# Minibinder variants against a Thermomonosporaceae hemerythrin domain protein

The target is the hemerythrin HHE cation binding domain-containing protein from Thermomonosporaceae.

Target sequence: MADQATQENVVDLLLAQHEEIRHLASTVEKNHGKVRKDAFDRLRRLLAVHETAEEEVVHPFARRATGDGSRVVDARLEEENKAKGVLSDLEKMDPESADFEGTFARFHRDLEAHASHEEEEEFPRIAREATPEQMRGMAKAVRAAEAIAPTHPHQGTESPTKNLALGPMAAVADRVRDAIGKARG

Starting binder, the first reference: GPFTVEELKALLRAEGVTTVEQIDAVFEHFVEGLDYAKPEDQDDFTIHYQAKQEARAEAKAAQ

Predicted starting complex, target first:
């Protein structure tokens, strides 16, 4: 039996994760006590690795896949950065407090909007521009990124190449690529 | 043979790549050139991403 990574495409993988995120968020909102806390811990972990993998694999591909890809991706990165801040705040709250409940309700609405933006604007672009083989390869990369990604939110790392002072790093990346190619012969 | 995580980290150090921001920018430019249809590029992503995370951890510890 072929393993799941060799058969799945990246859009199907991300959609399945969106459904689990929606399920966990609903569980947090509808429950209390241990059930709420456990669902929130699972949601935090999944969101952190999911968004990290999107930022490392998916968004870079989408950015260069179409002429307006930077606009679409930059909007998602802004949403992700804001969400990381709110999630970090929620981690510090008593899950049974009124502050948690109010903050989480707003977070849940924003999370749904963000997932919908990806599903309506970003994922269709990926599906149009990527070959089936690229879609499968990106799924493997997403799973590799998720396996070692941080499980807590970290703001401020969403788009380093927009900082013009880092322009020289393109040449370093080229030398890395050349070195890898040379090692292969 | 295959380029290792340690060789990649050594190359980054030799190029003067020492901050989290520089490390992240190198990685982002590197992934822009990948063709995920190619198995070797999938492997290269994994090696580079692991090197990125290890280099980031080392850079943070040095601050």
């Amino acid at each position: 039996m072929a393993d799941q990574a060799t058969q799945e495409n990246v859009v199907d993988l991300l959609l399945a994760q969106h459904e689990e995120i929606r399920h966990l968020a609903s569980t947090v909102e509808k429950n209390h006590g241990k059930v709420r806390k456990d669902a929130f811990d699972r949601l935090r972990r999944l969101l952190a690795v999911h968004e990290t993998a999107e930022e490392e694999v998916v968004h870079p591909f989408a950015r260069r896949a179409t002429g307006d890809g930077s606009r679409v991706v930059d909007a998602r990165l802004e949403e992700e950065n804001k969400a990381k801040g709110v999630l970090s705040d929620l981690e510090k709250m008593d899950p049974e407090s009124a502050d948690f409940e109010g903050t989480f309700a707003r977070f849940h609405r924003d999370l749904e909007a963000h997932a919908s933006h990806e599903e309506e604007e970003e994922f269709p672009r990926i599906a149009r521009e990527a070959t089936p083989e690229q879609m499968r390869g990106m799924a493997k990369a997403v799973r590799a990124a998720e396996a070692i990604a941080p499980t807590h939110p970290h703001q401020g790392t969403e788009s380093p190449t927009k900082n013009l002072a880092l322009g020289p790093m393109a040449a370093v990346a080229d030398r890395v690529r050349d070195a890898i190619g040379k090692a292969r012969g | 043979g295959p380029f290792t995580v340690e060789e990649l980290k050594a190359l980054l150090r030799a190029e003067g790549v020492t901050t989290v921001e520089q490390i992240d920018a190198v990685f982002e430019h590197f992934v822009e050139g990948l063709d995920y249809a190619k198995p070797e590029d999938q492997d290269d992503f994994t090696i580079h991403y692991q090197a990125k995370q290890e280099a980031r951890a080392e850079a943070k510890a040095a601050q």

Every structure and binding outcome here comes from computation, not from experiment.

## The central loop and its flanking helices

Y36K is predicted to be very harmful. In the reference, Tyr36 sits in the loop between binder helices 2 and 3 and rests against target Val57, Gln134, Gly137, Met138 and Ala141. With lysine there, the binder cannot be placed reliably. This largely nonpolar patch probably suits a broad ring much better than a flexible, charged chain.

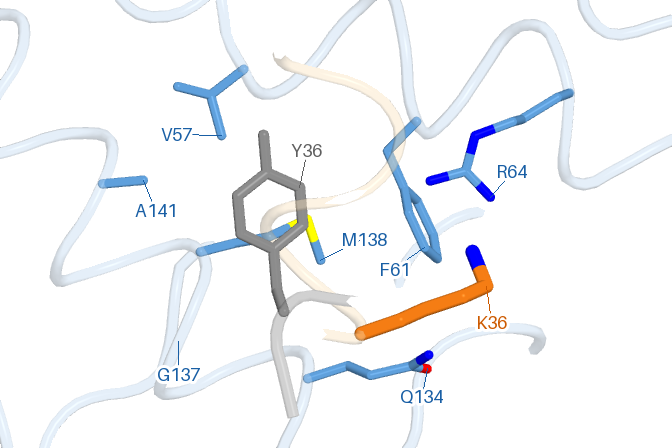
Y36K laid onto the reference pose near target Val57, Met138 and Ala141, with the old side chain gray, the new one orange and target residues blue. The close-ups each come from a single predicted structure, whose polar contacts are dashed; some don't hold up in repeat predictions, and the text doesn't count them.

E32A/D44S is a predicted gain and becomes the reference. In binder helix 2, Glu32 makes a backbone hydrogen bond to target Arg64, which Ala32 only grazes. In helix 3, Asp44 lies against target Ile180 and forms a salt bridge with Arg184, whereas Ser44 hydrogen-bonds to that arginine. The salt bridge therefore seems dispensable, though neither edit can be credited alone.

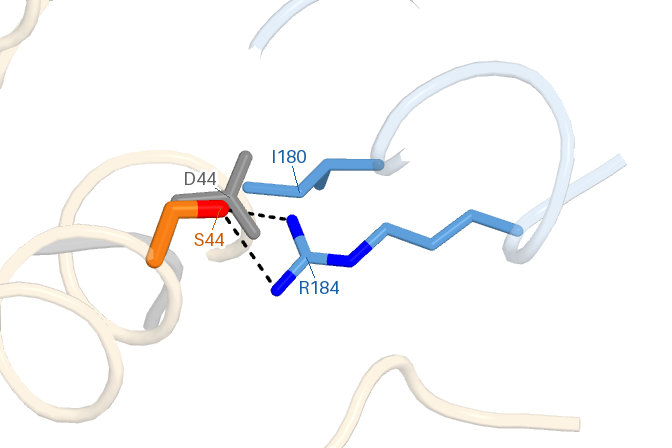
D44S beside target Ile180 and Arg184.

With Y49F, predicted affinity is higher, and the edit is carried forward. Tyr49 in binder helix 3 contacts target Glu56, Ala145 and Ile148; phenylalanine keeps these partners and adds Thr52. Removing the hydroxyl may let the ring settle into a partly nonpolar site without the cost of burying a polar group.

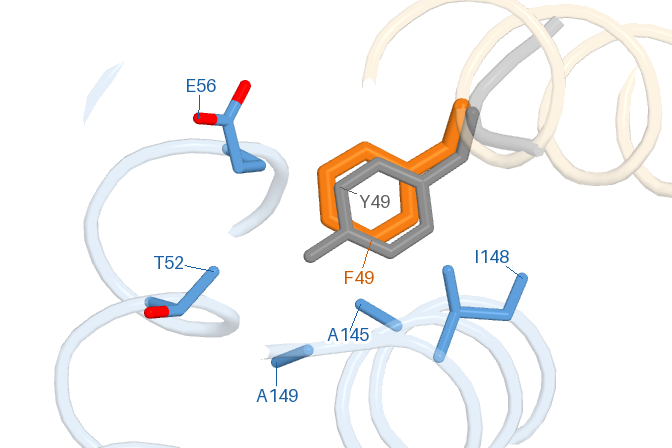
Y49F among target Thr52, Glu56, Ala145 and Ile148.

The Q42E variant is predicted to bind much more weakly. Gln42 in binder helix 3 lies against target Gly137. Glutamate retains that contact and adds a salt bridge to target Lys140, while elsewhere binder Val17 loses target Met169. The new charge may cost more to strip of water than the pairing repays, but the contacts do not explain so large a loss.

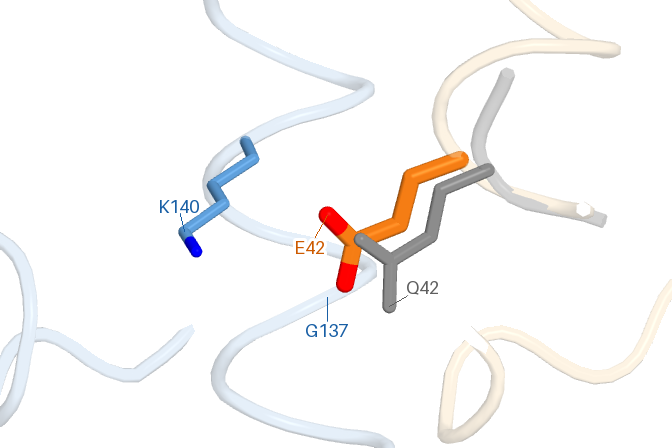
Q42E with target Gly137 and Lys140.

Y36D is far inferior to the reference by the score. The binder's loop tyrosine covers target Val57, Gly137, Met138 and Ala141, and with aspartate no dependable arrangement of the complex emerges. Since both a positive and a negative replacement fare badly, the likely cause is the exchange of aromatic packing for a charge of either sign.

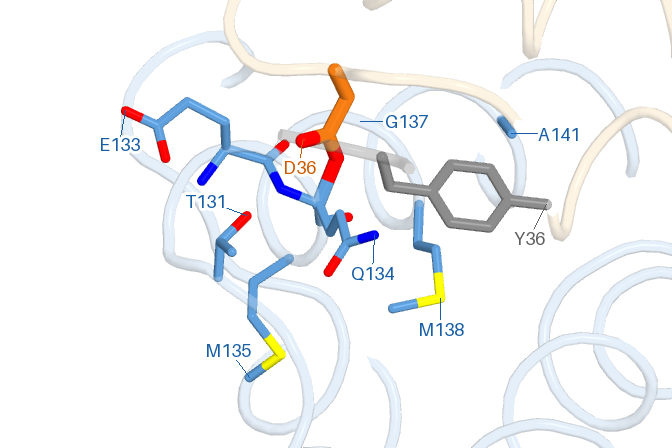
Y36D near target Glu133, Gln134, Gly137, Met138 and Ala141.

T46F brings a large predicted loss. Thr46 in binder helix 3 only skims target Ala144 and Ile148, while phenylalanine makes firmer contact with Ala144. That added contact does not account for the result, although a rigid ring may be too bulky for the space between the helices.

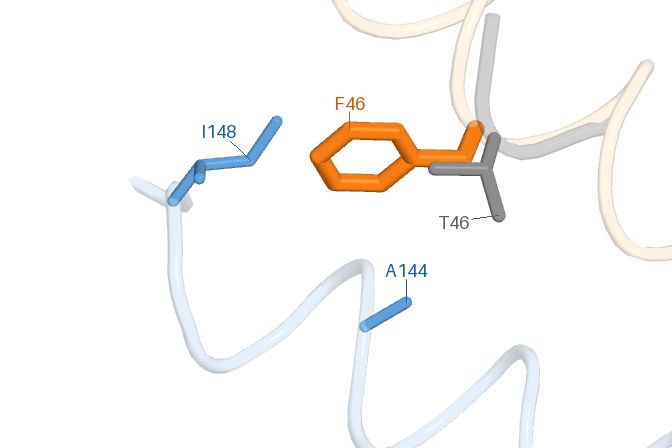
T46F next to target Ala144 and Ile148.

Predicted affinity is much lower with V31H. Val31 in binder helix 2 sits against target Pro60, a pairing of compact nonpolar groups. Histidine trades this for a hydrogen bond to target Glu56, and binder helix 1 loses packing against target Val172, Arg175 and Val176. The polar bond appears to be poor compensation for that packing.

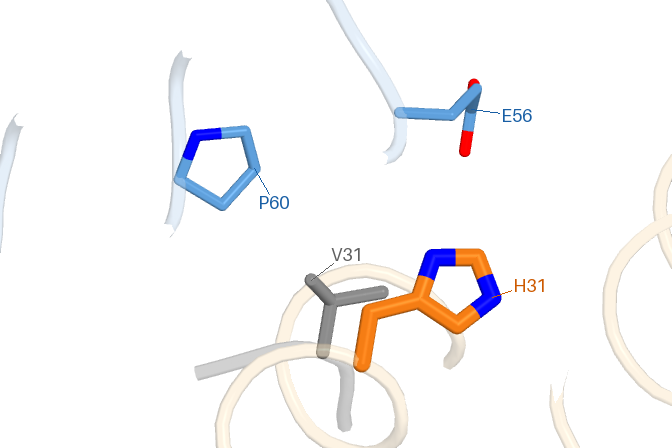
V31H with target Glu56 and Pro60.

L34Y is predicted to be strongly harmful. Leu34 in the binder's central loop just brushes target Arg64, and tyrosine finds no lasting partner. Distant contacts rearrange, with binder Leu8 leaving target Val176, for example. The effect may be indirect, perhaps through the shape of the loop.

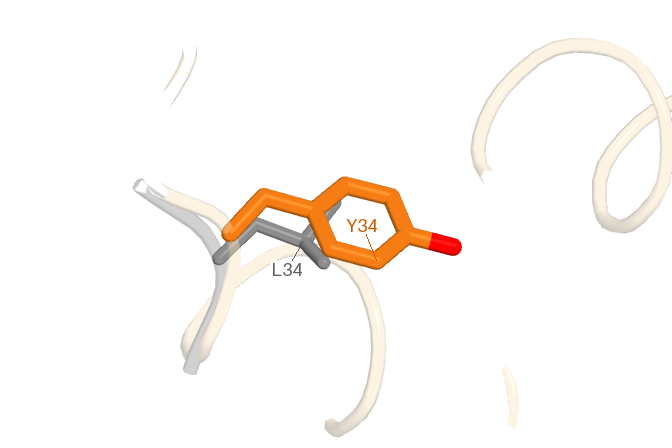
L34Y, with no target residue near enough to be drawn.

## The target surface from Thr161 to Arg184, and the edge at Arg64

The I47L variant is predicted to bind more tightly and becomes the reference. Ile47 in binder helix 3 has no consistent target contact, whereas leucine reaches target Leu166. Leucine branches farther from the backbone and generally suits a helix better, which may favor this nonpolar pairing.

The pose also changes. Binder Phe3 leaves target Ala179, Ile180 and Ala183 for Met169 and Val172, and binder Pro2 meets target Ala165. The gain may owe as much to this rearrangement as to the leucine contact.

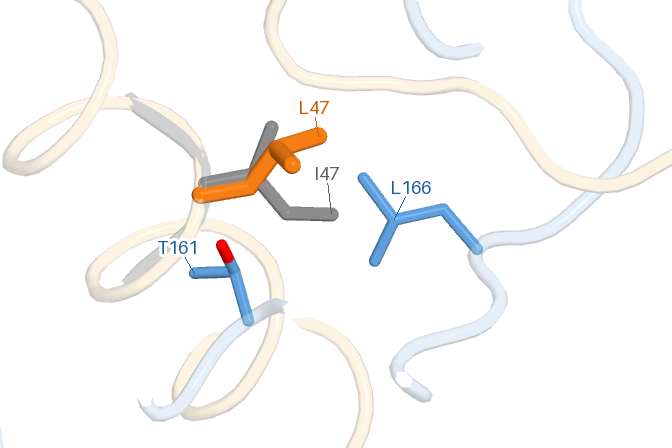
I47L near target Thr161 and Leu166, with the old binder laid onto the new pose.

A32T gives much lower predicted affinity. Ala32 in binder helix 2 hardly reaches target Arg64, while threonine rests against it. The binder moves, however: Pro2 loses target Ala165, and Phe3 returns to target Ala179, Ile180 and Ala183. A side chain branched close to the backbone may fit this helix poorly, outweighing the local contact.

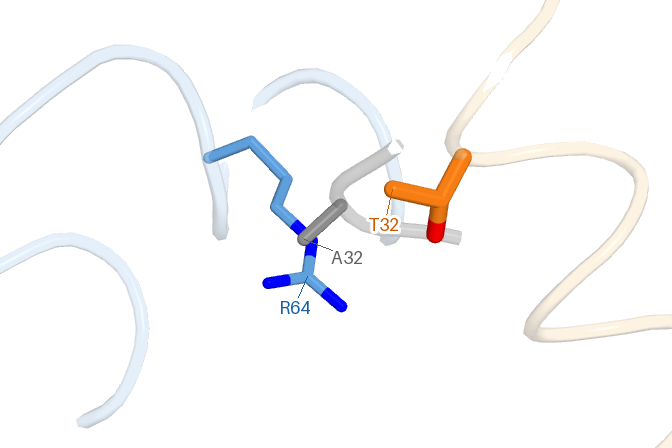
A32T beside target Arg64.

E15Y/F30W is a large predicted loss. Glu15 in binder helix 1 contacts target Ile180 and makes a backbone hydrogen bond to Arg184; tyrosine lies instead against target Val172, Arg175 and Val176. Phe30 in binder helix 2 only grazes target Arg175 and Ala179, whereas tryptophan contacts Ala173 and Val176 and hydrogen-bonds to the Ala173 backbone. The pose changes, perhaps to accommodate the larger rings, but the effects of the two edits cannot be separated.

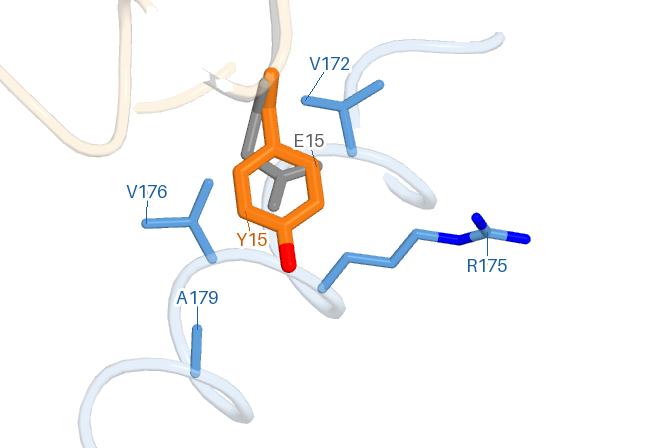
E15Y near target Val172, Arg175 and Val176, with the old binder laid onto the new pose.

## Binder helix 3 and its neighbors

D43W/F45W is predicted to bind far more weakly. In binder helix 3, Asp43 touches target Leu166, while Trp43 meets Ile180 and Arg184 in an altered pose. Binder Phe45 sits among target Glu56, Val57, Ala141 and Ala145, and Trp45 keeps them all and adds Ala144. Neighboring binder Thr46 loses target Ala144 and Thr161, which suggests that one or both tryptophans displace existing packing.

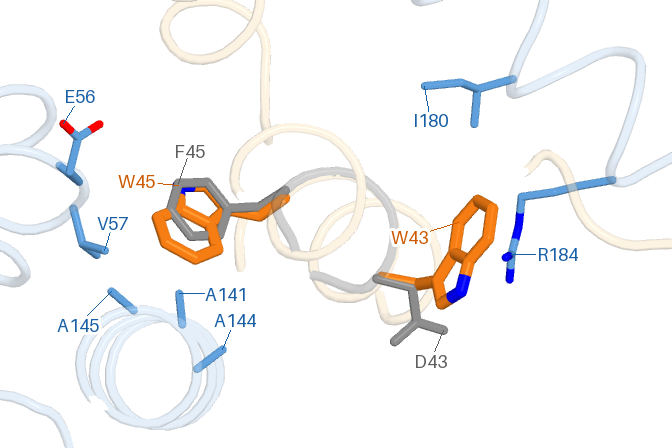
D43W/F45W with target Glu56, Val57, Ala141, Ala145, Ile180 and Arg184, the old binder laid onto the new pose.

E40T is inferior by the score. Glu40 in binder helix 3 has only a glancing contact with target Leu166, and threonine an equally faint one with Arg184. These say little about the outcome. The accompanying movement may matter more, as binder Pro2 and Phe3 give up target Ala165, Met169 and Val172.

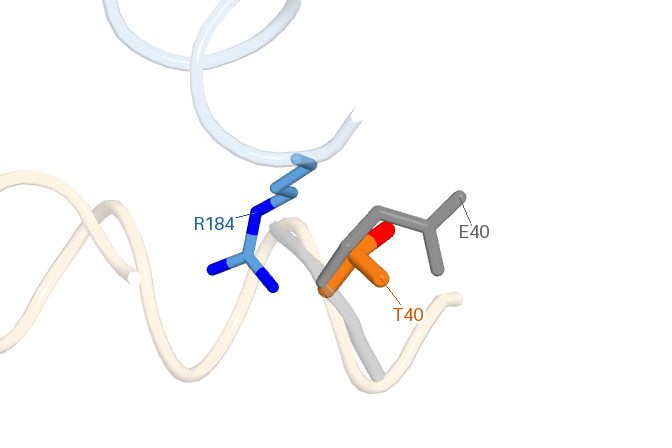
E40T near target Arg184, with the old binder laid onto the new pose.

F27Y/F49I is predicted to be harmless, about level with the reference, and is not carried forward. In binder helix 2, Tyr27 keeps the contact Phe27 makes with target Glu56 and adds a hydrogen bond to its backbone. In helix 3, Ile49 retains target Ala145 and Ile148 but exchanges Thr52 and Glu56 for Ala144. The edits may each be neutral or may offset one another. The pose moves here too, so movement does not always carry a penalty.

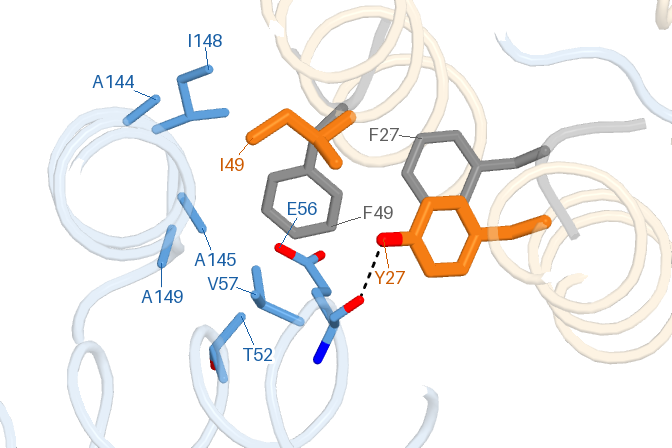
F27Y/F49I among target Thr52, Glu56, Ala144, Ala145 and Ile148.

L34Y, now made on the reference containing Leu47, is again predicted to be very harmful. The binder's loop leucine lightly touches target Arg175, and tyrosine only skims Arg64 in a changed pose. A large loss on both backgrounds, with so little direct contact, suggests that Leu34 supports the binder's own structure or that tyrosine disturbs it.

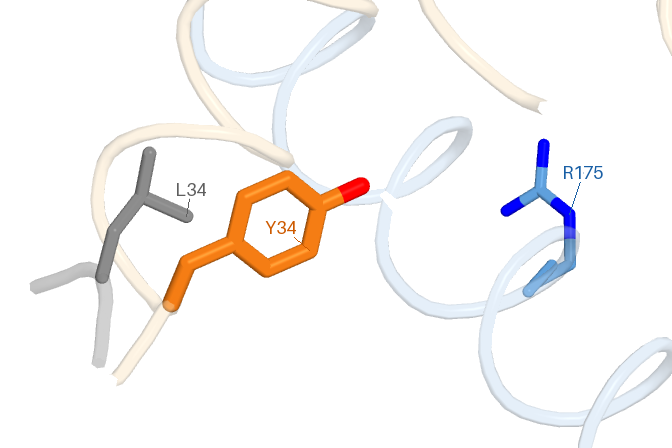
L34Y with target Arg175.

## The whole interface

The best design overall carries E32A/D44S/I47L/Y49F. It is far superior to the starting binder by the score, and its interface is modelled with confidence.

Final binder sequence: GPFTVEELKALLRAEGVTTVEQIDAVFEHFVAGLDYAKPEDQDSFTLHFQAKQEARAEAKAAQ

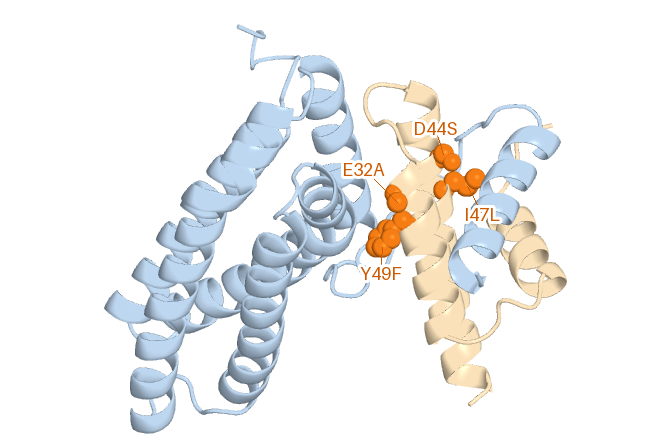
The final complex, with the target pale blue, the binder pale orange and side chains that differ from the start as orange spheres.

The predictions favor nonpolar side chains of fitting size against the target's helices. Binder Tyr36 covers the patch around target Val57, Met138 and Ala141, with Phe45 packed nearby. At binder position 49, phenylalanine is preferred to tyrosine against target Ala145 and Ile148, and isoleucine is tolerated alongside F27Y. A compact valine at binder position 31 suits target Pro60.

Across the rest of the site, the favored pose puts binder Leu47 on target Leu166, Phe3 on target Met169 and Val172, and Leu8 and Leu11 on target Val176, though of these only position 47 is tested by an edit. Small residues at binder positions 32 and 44, alanine and serine, are favored as a pair. The predictions also support keeping binder Leu34, Glu40, Gln42 and Thr46 over the replacements tried.

In the binder, they disfavor charge at position 36, glutamate at 42, histidine at 31, threonine at 32 or 40, and the aromatic rings tried at 34 and 46, as well as the paired enlargements at 15 and 30 or at 43 and 45. An added salt bridge, hydrogen bond or larger ring is not enough by itself to raise predicted affinity, so each is best weighed against the packing it disturbs elsewhere.